Researcher: The target is a DUF3892 domain-containing protein from Pseudomonas.

Target sequence: MAIYSVTAARHDKDGKLIAIQGQETHGYVANTLPQVSAELRDFSVAEVLGLIEGGDKFHLVFRLSGAPVGTALIIPDGNGSLTEEQCMPGRRIADLPLF

Starting minibinder sequence: SLRAEVDANISAGQRADLIEEAGFLYQNVNALMKVIRREGLPPEERREDIEQLAAIRRRLARVERRLRQ

Backbone model:
Amino acid sequence: MAIYSVTAARHDKDGKLIAIQGQETHGYVANTLPQVSAELRDFSVAEVLGLIEGGDKFHLVFRLSGAPVGTALIIPDGNGSLTEEQCMPGRRIADLPLF
Amino acid sequence: SLRAEVDANISAGQRADLIEEAGFLYQNVNALMKVIRREGLPPEERREDIEQLAAIRRRLARVERRLRQ
């Protein structure tokens, strides 16, 4: 199982989510910002769905007063896309920075 | 054990995964508690962050329950 911290999203011209950007993080250091050698990865929605099915976790990460915080789990929406579990207004996938 | 079979037994791999998730959630709890304690945080933002903390703690509690089985 890998845990990914998701920090950006990409939408097509119609506003449909097509990709997310994140990096693998480890449990007790999961809120650590990427180091110089760490690479952000782009994931298509289909790749994320396959990885979730395989047991990986994708967490939304927002900076709250300068601190990166995993605010919600990303889950399948049941329609071939992604949504959030127990997220708060203003802290949704749609509120992520664009890449 | 038979008790483990009755209680929705978890594999060694599932246990390791749950430990890693718990560690991630603990770090998020700690970070968010520091955010909530900051002076100058607008009251509505503090209230929202307290709600966020409660959600993360509920998820951590579920993970911890599975680890105790």
């Amino acid at each position: 199982m890998a845990i990914y911290s998701v920090t950006a999203a990409r939408h097509d011209k119609d506003g449909k989510l097509i990709a997310i950007q994140g990096q693998e993080t480890h449990g007790y250091v999961a809120n650590t910002l990427p180091q110089v050698s760490a690479e952000l990865r782009d994931f298509s929605v289909a790749e994320v769905l396959g990885l979730i099915e395989g047991g990986d976790k994708f967490h939304l990460v927002f900076r709250l007063s300068g601190a990166p915080v995993g605010t919600a789990l990303i889950i399948p929406d049941g329609n071939g896309s992604l949504t959030e579990e127990q997220c708060m207004p203003g802290r949704r996938i749609a509120d992520l920075p664009l890449f | 054990s038979l008790r483990a079979e009755v209680d929705a037994n978890i594999s060694a791999g599932q246990r390791a995964d749950l430990i890693e998730e718990a560690g991630f959630l603990y770090q998020n709890v700690n970070a968010l508690m520091k955010v909530i304690r900051r002076e100058g945080l607008p009251p509505e933002e503090r209230r929202e962050d307290i709600e966020q903390l409660a959600a993360i703690r509920r998820r951590l509690a579920r993970v911890e329950r599975r680890l105790r089985q």

Modeller: Every structure and every effect on binding discussed here is a computed prediction, not a measurement.

Researcher: What does Gln27→Gly, in the binder's second helix, do in the first round?

Modeller: It ranks higher and becomes the baseline. Glutamine lies against the target's Tyr28, whereas glycine hardly reaches it. Removing the side chain may give that ring room, but the contacts alone don't explain the gain.

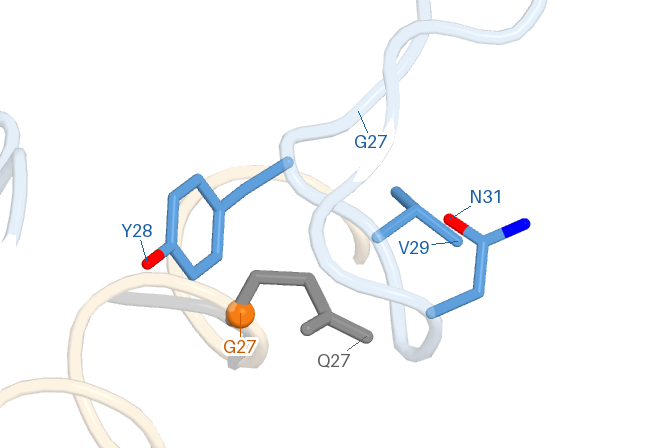
Gln27→Gly is shown with the old side chain in gray, the new residue in orange, and target Gly27, Tyr28, Val29 and Asn31 in blue. Each close-up shows one of several predicted models, with close polar atoms joined by dashes; a bond that most other predictions lack is treated as absent in the text.

Researcher: And Ala31→Met, one turn along?

Modeller: Predicted affinity is about the same, so alanine stays. It only grazes target Tyr28, while methionine reaches target Ala67. Elsewhere, binder Arg59 loses contact with target Leu73, which may offset the added packing.

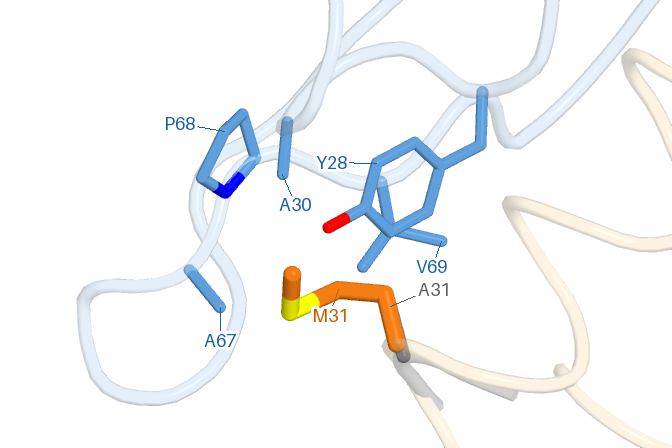
Ala31→Met near target Tyr28, Ala67 and Val69.

Researcher: What about Glu20→His in the second helix with Arg58→Gln in the third?

Modeller: The pair is expected to help, and both join the baseline. Histidine rests on target Met1 and Ile3, as glutamate does. Arginine has no consistent partner, and glutamine just brushes target Gln86. A largely neutral ring may suit the nonpolar Met1 and Ile3 better than a carboxylate, but neither substitution is tested alone.

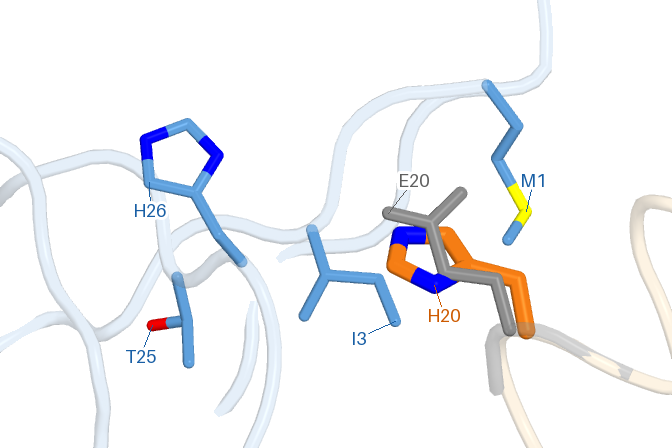
Glu20→His beside target Met1, Ile3, Thr25 and His26.

Researcher: How do Asp7→Asn in the first helix, Arg38→Gln in a loop and Glu51→Gln in the third helix fare?

Modeller: They rank lower and are dropped. Binder position 7 has no lasting target contact either way. Position 38 trades arginine's hydrogen bond to the backbone of target Ser65 for a glutamine bond to the same residue, and position 51 stays against target Met88. Each substitution removes a charge, but these similar contacts reveal no culprit.

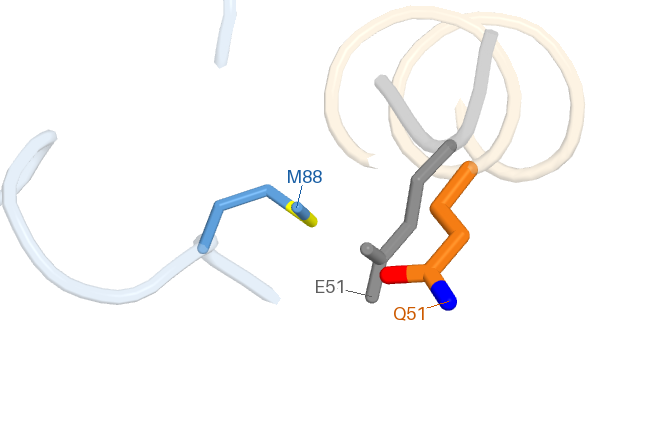
Glu51→Gln next to target Met88.

Researcher: What happens with Val35→Tyr in the second helix?

Modeller: Predicted affinity falls sharply, so valine stays. It sits at the edge of contact with target Leu64, Ser65 and Ala67, whereas the tyrosine variant cannot be placed reliably on the target. The large ring may simply not fit there.

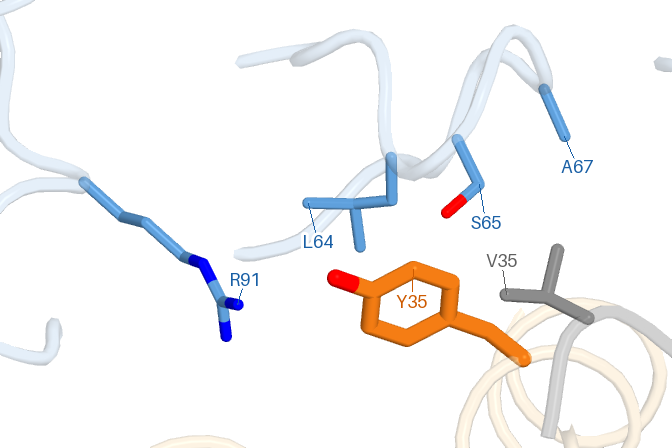
Val35→Tyr with target Leu64, Ser65, Ala67 and Arg91.

Researcher: And Gln52→Glu in the third helix?

Modeller: That is computed to be unfavorable and isn't kept. Both side chains lie against target Thr71 and Met88. Glutamine hydrogen-bonds to the Thr71 backbone and to target Arg91; glutamate forms a salt bridge with Arg91 but loses the backbone bond. Binder Arg59 also swaps its salt bridge with target Glu85 for a bond to the backbone of target Gln86. The amide may suit this site because, unlike a carboxylate, it can donate hydrogen bonds.

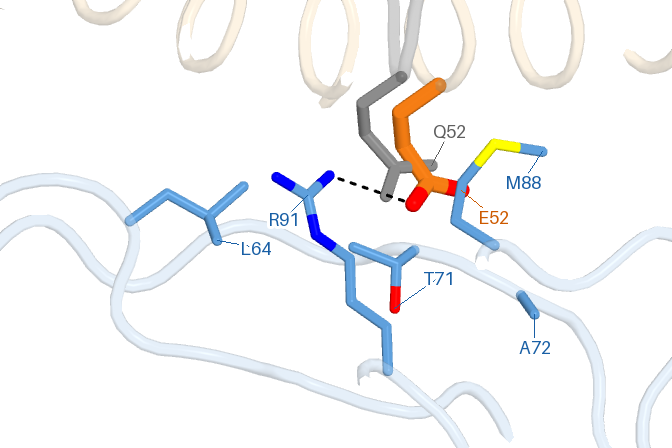
Gln52→Glu among target Thr71, Met88 and Arg91.

Researcher: Suppose Gln52→Glu comes with Val35→Ile?

Modeller: The modelled interaction gets weaker, and the baseline stands. Isoleucine meets target Leu64 and Ala67 more fully than valine, but glutamate again pairs with target Arg91 and gives up the bond to the target's Thr71 backbone. Binder Arg59 gains bonds to the backbone of target Thr71 and Gln86 while losing its Glu85 salt bridge, and binder Leu32 leaves target Val69. Whatever isoleucine adds seems too little to compensate.

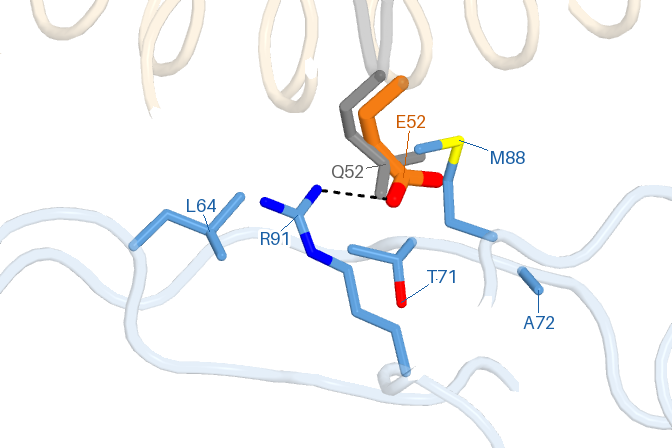
Gln52→Glu in the double variant, with target Leu64, Thr71, Met88 and Arg91.

Researcher: What of Glu51→Val, Gln52→Met and Arg59→Met, all in the third helix?

Modeller: This variant ranks far lower and is discarded. In the baseline, Glu51 touches target Met88, Gln52 hydrogen-bonds to target Thr71 and Arg91, and Arg59 holds target Glu85 by a salt bridge and a backbone bond. With the nonpolar replacements, no dependable binding arrangement emerges. Losing that polar network is a plausible cause, though the individual effects can't be separated.

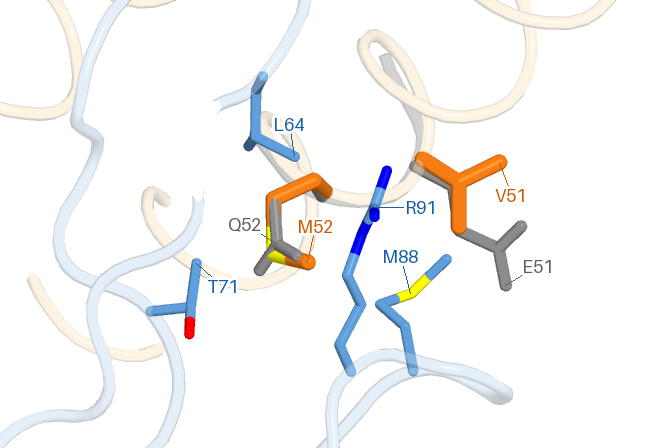
Gln52→Met and Glu51→Val with target Thr71, Met88 and Arg91.

Researcher: How about Leu25→Tyr and Val35→Ile in the second helix, with Ala55→Tyr in the third?

Modeller: Predicted affinity rises, and all three enter the baseline. Each old side chain only skims the target. Now Tyr25 leans on and hydrogen-bonds to target His59, and Ile35 fits against target Leu64 and Ser65. Tyr55 lies across target Ala72, Glu85 and Gln86, hydrogen-bonding to Glu85 and the target's Leu73 backbone.

Elsewhere, binder Asp17 gains a bond to the backbone of target Met1, and binder His20 reaches target His26. Binder Gln52 bonds to target Gln86, giving up its Thr71 backbone bond and Met88 contact. Filling loosely occupied sites probably helps, but this round cannot divide the credit.

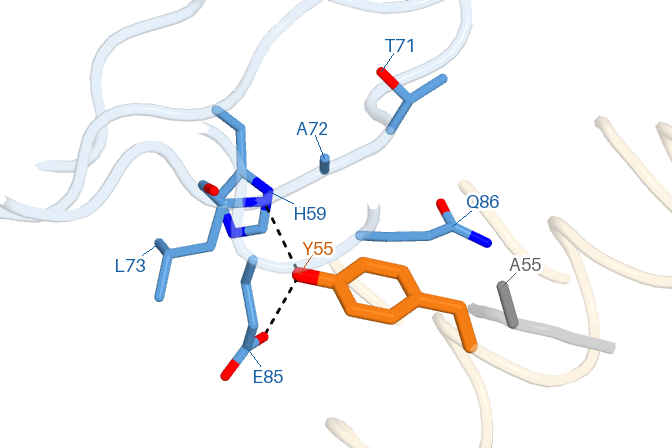
Ala55→Tyr among target Ala72, Leu73, Glu85 and Gln86.

Researcher: What do Phe24→Asp and Ile35→Phe do in the second helix?

Modeller: They are expected to hurt badly, and neither is kept. Baseline Phe24 covers target Ile3, Thr25 and His59, while Ile35 meets target Leu64 and Ser65. The variant's placement is too uncertain to assign contacts. A charge in place of the ring at 24, extra bulk at 35, or both could be responsible.

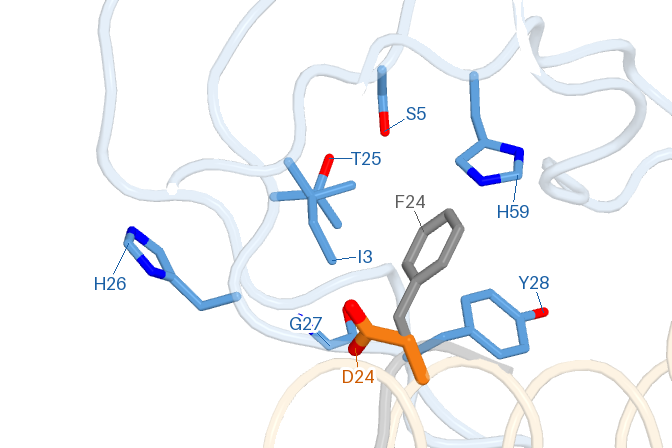
Phe24→Asp, laid onto the earlier design's pose, with target Ile3, Thr25 and His59.

Researcher: And Tyr55→Asn alone?

Modeller: The modelled interaction gets much weaker, so tyrosine stays. Asparagine makes only glancing contact with target Gln86 and Met88, losing the ring's packing and its bonds to target Leu73 and Glu85. Contacts shift farther away too, with binder Asp17 losing its bond to target Met1. Asparagine is polar but apparently too short to span this site.

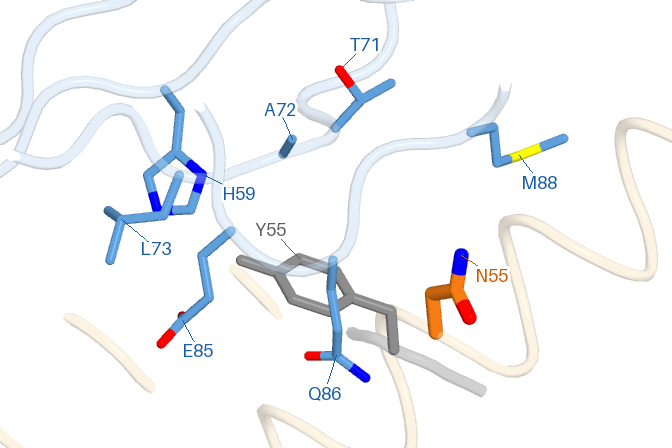
Tyr55→Asn near target Leu73, Glu85, Gln86 and Met88.

Researcher: What comes of Asn28→Ile in the second helix?

Modeller: The ranking is essentially unchanged, and the baseline keeps asparagine. Both residues sit against target Gly70, but only asparagine hydrogen-bonds to its backbone. Binder His20 also loses touch with target His26. The bond appears dispensable, at least when isoleucine preserves the packing.

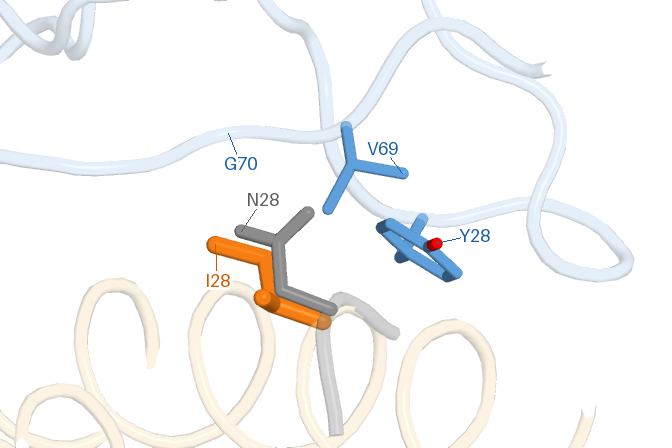
Asn28→Ile beside target Tyr28, Val69 and Gly70.

Researcher: How does Phe24→Trp with Arg59→Glu compare?

Modeller: It is computed to be strongly unfavorable and is dropped. Tryptophan keeps phenylalanine's partners and adds target Tyr28 and Gly70. Arg59, although near the target's positive Lys57, makes a salt bridge with target Glu85; glutamate instead puts a negative charge beside that acid. Repulsion is a likely cost, but the larger ring may contribute, and binder Gln52 also loses its bond to target Gln86.

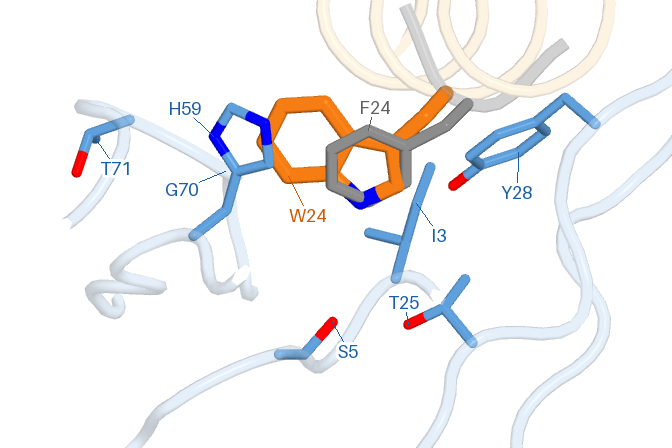
Phe24→Trp among target Ile3, Thr25, Tyr28, His59 and Gly70.

Researcher: And His20→Arg together with Ile35→Phe?

Modeller: Predicted affinity falls, so neither carries forward. Arginine gives up histidine's packing against target Met1, Ile3 and His26 and bonds to the Met1 backbone, while binder Asp17 loses its bond there. Phenylalanine extends isoleucine's contacts to target Ala67 and Val69. That wider reach brings no net benefit, and either substitution could account for the drop.

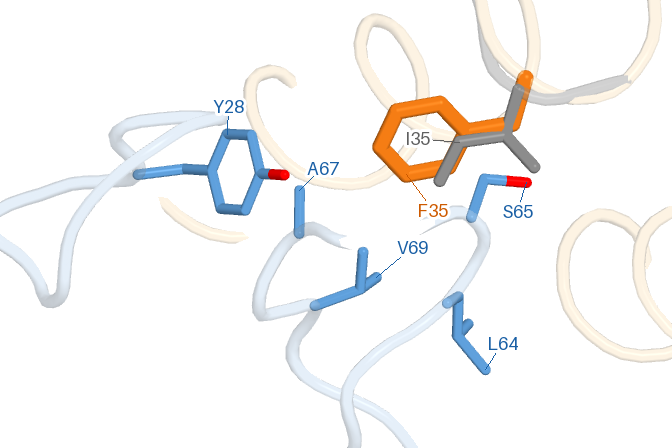
Ile35→Phe beside target Leu64, Ser65, Ala67 and Val69.

Researcher: What about Ala31→Lys with Tyr55→Ser?

Modeller: The pair ranks much lower and is set aside. Lysine settles against target Val69, which alanine scarcely reaches, and bonds to the backbone of target Pro68. Serine retains only a faint contact with target Gln86 out of tyrosine's network. Given the asparagine result at 55, losing tyrosine is the likelier cause, though lysine's effect is not isolated.

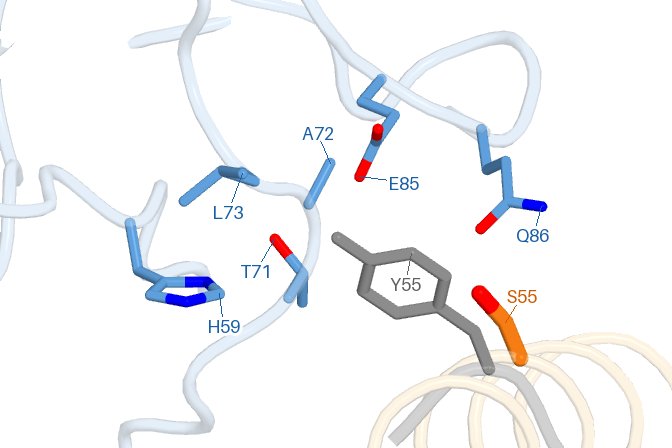
Tyr55→Ser near target Ala72, Leu73, Glu85 and Gln86.

Researcher: How do Lys34→Tyr in the second helix and Ile56→Leu in the third fare?

Modeller: The modelled interaction is about as strong as before, leaving the baseline in place. Lysine brushes target Asn31, while tyrosine finds no regular partner. Leucine sits more loosely against target Thr71 than isoleucine does. A new salt bridge between binder Glu21 and target Lys57 may compensate.

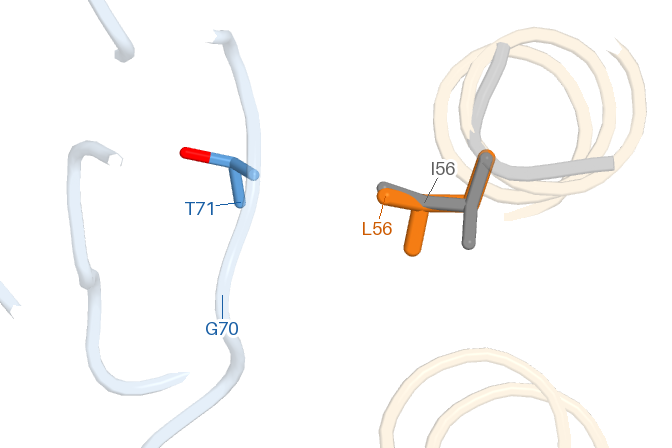
Ile56→Leu next to target Gly70 and Thr71.

Researcher: What does Tyr55→Phe do?

Modeller: Predicted affinity falls steeply, and tyrosine is retained. Without the hydroxyl, the bonds to target Glu85 and the Leu73 backbone disappear, and the ring rests on target Gln86 and Met88, leaving Ala72 and Glu85. Binder Gln52 also loses its bond to Gln86, and binder Ile56 its contact with target Thr71. This suggests that the hydroxyl anchors the ring and helps seat its neighbors.

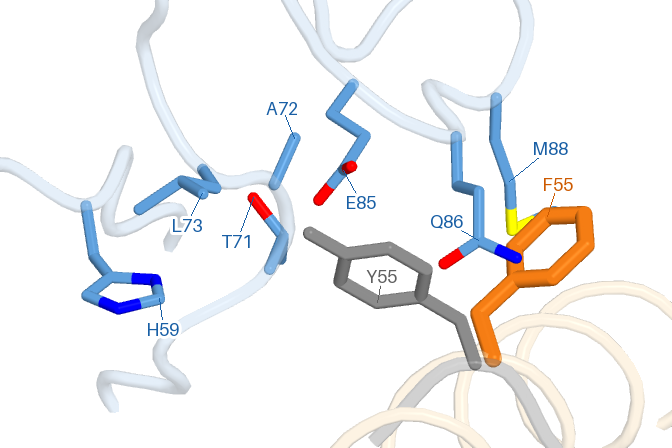
Tyr55→Phe among target Leu73, Glu85, Gln86 and Met88.

Researcher: And Lys34→Arg?

Modeller: It ranks about level, so lysine stays. Its marginal contact with target Asn31 gives way to no stable contact for arginine. As with tyrosine here, the position appears to contribute little.

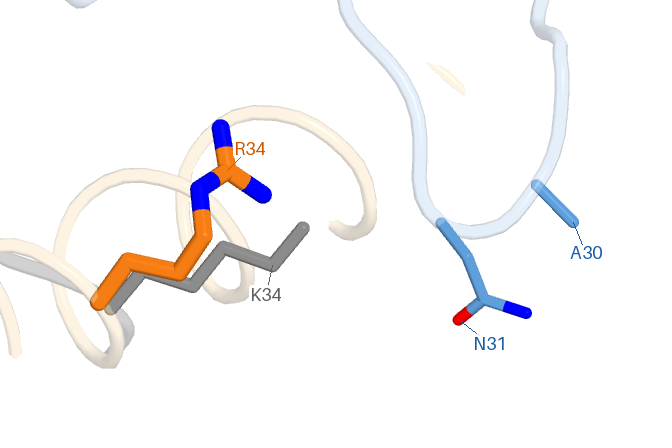
Lys34→Arg near target Ala30 and Asn31.

Researcher: Which design is best overall?

Modeller: The one carrying Glu20→His, Leu25→Tyr, Gln27→Gly, Val35→Ile, Ala55→Tyr and Arg58→Gln. It ranks far higher than the start, and its interface is predicted with confidence.

Final sequence: SLRAEVDANISAGQRADLIHEAGFYYGNVNALMKIIRREGLPPEERREDIEQLAYIRQRLARVERRLRQ

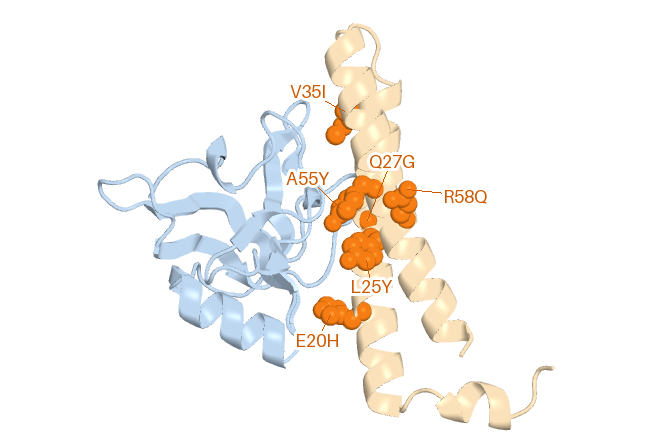
The whole final complex, with the target pale blue, the binder pale orange and side chains that differ from the start as orange spheres.

Researcher: What does this target want from a binder?

Modeller: The predictions favor an interface built on the second and third helices. The clearest preference is tyrosine at binder position 55, combining ring packing with hydrogen bonds to target Glu85 and the Leu73 backbone. Nearby, they favor glutamine over glutamate at 52. Arginine at 59, facing Glu85, is supported only by combined substitutions. In the final model, binder Arg62 also pairs with Glu85, and binder Glu48 and Asp49 with target Arg91.

On the second helix, they favor glycine over glutamine at 27. With less certainty, because the substitutions come in groups, they favor histidine at 20 and phenylalanine at 24 around target Ile3, tyrosine at 25 against target His59, and isoleucine at 35 against target Leu64. Positions 28 and 34 tolerate the replacements tried.

The predictions argue against losing the hydroxyl or ring at 55 and against aromatic bulk at 35, and probably also against an acid at 24 or 59 or making 51, 52 and 59 nonpolar together.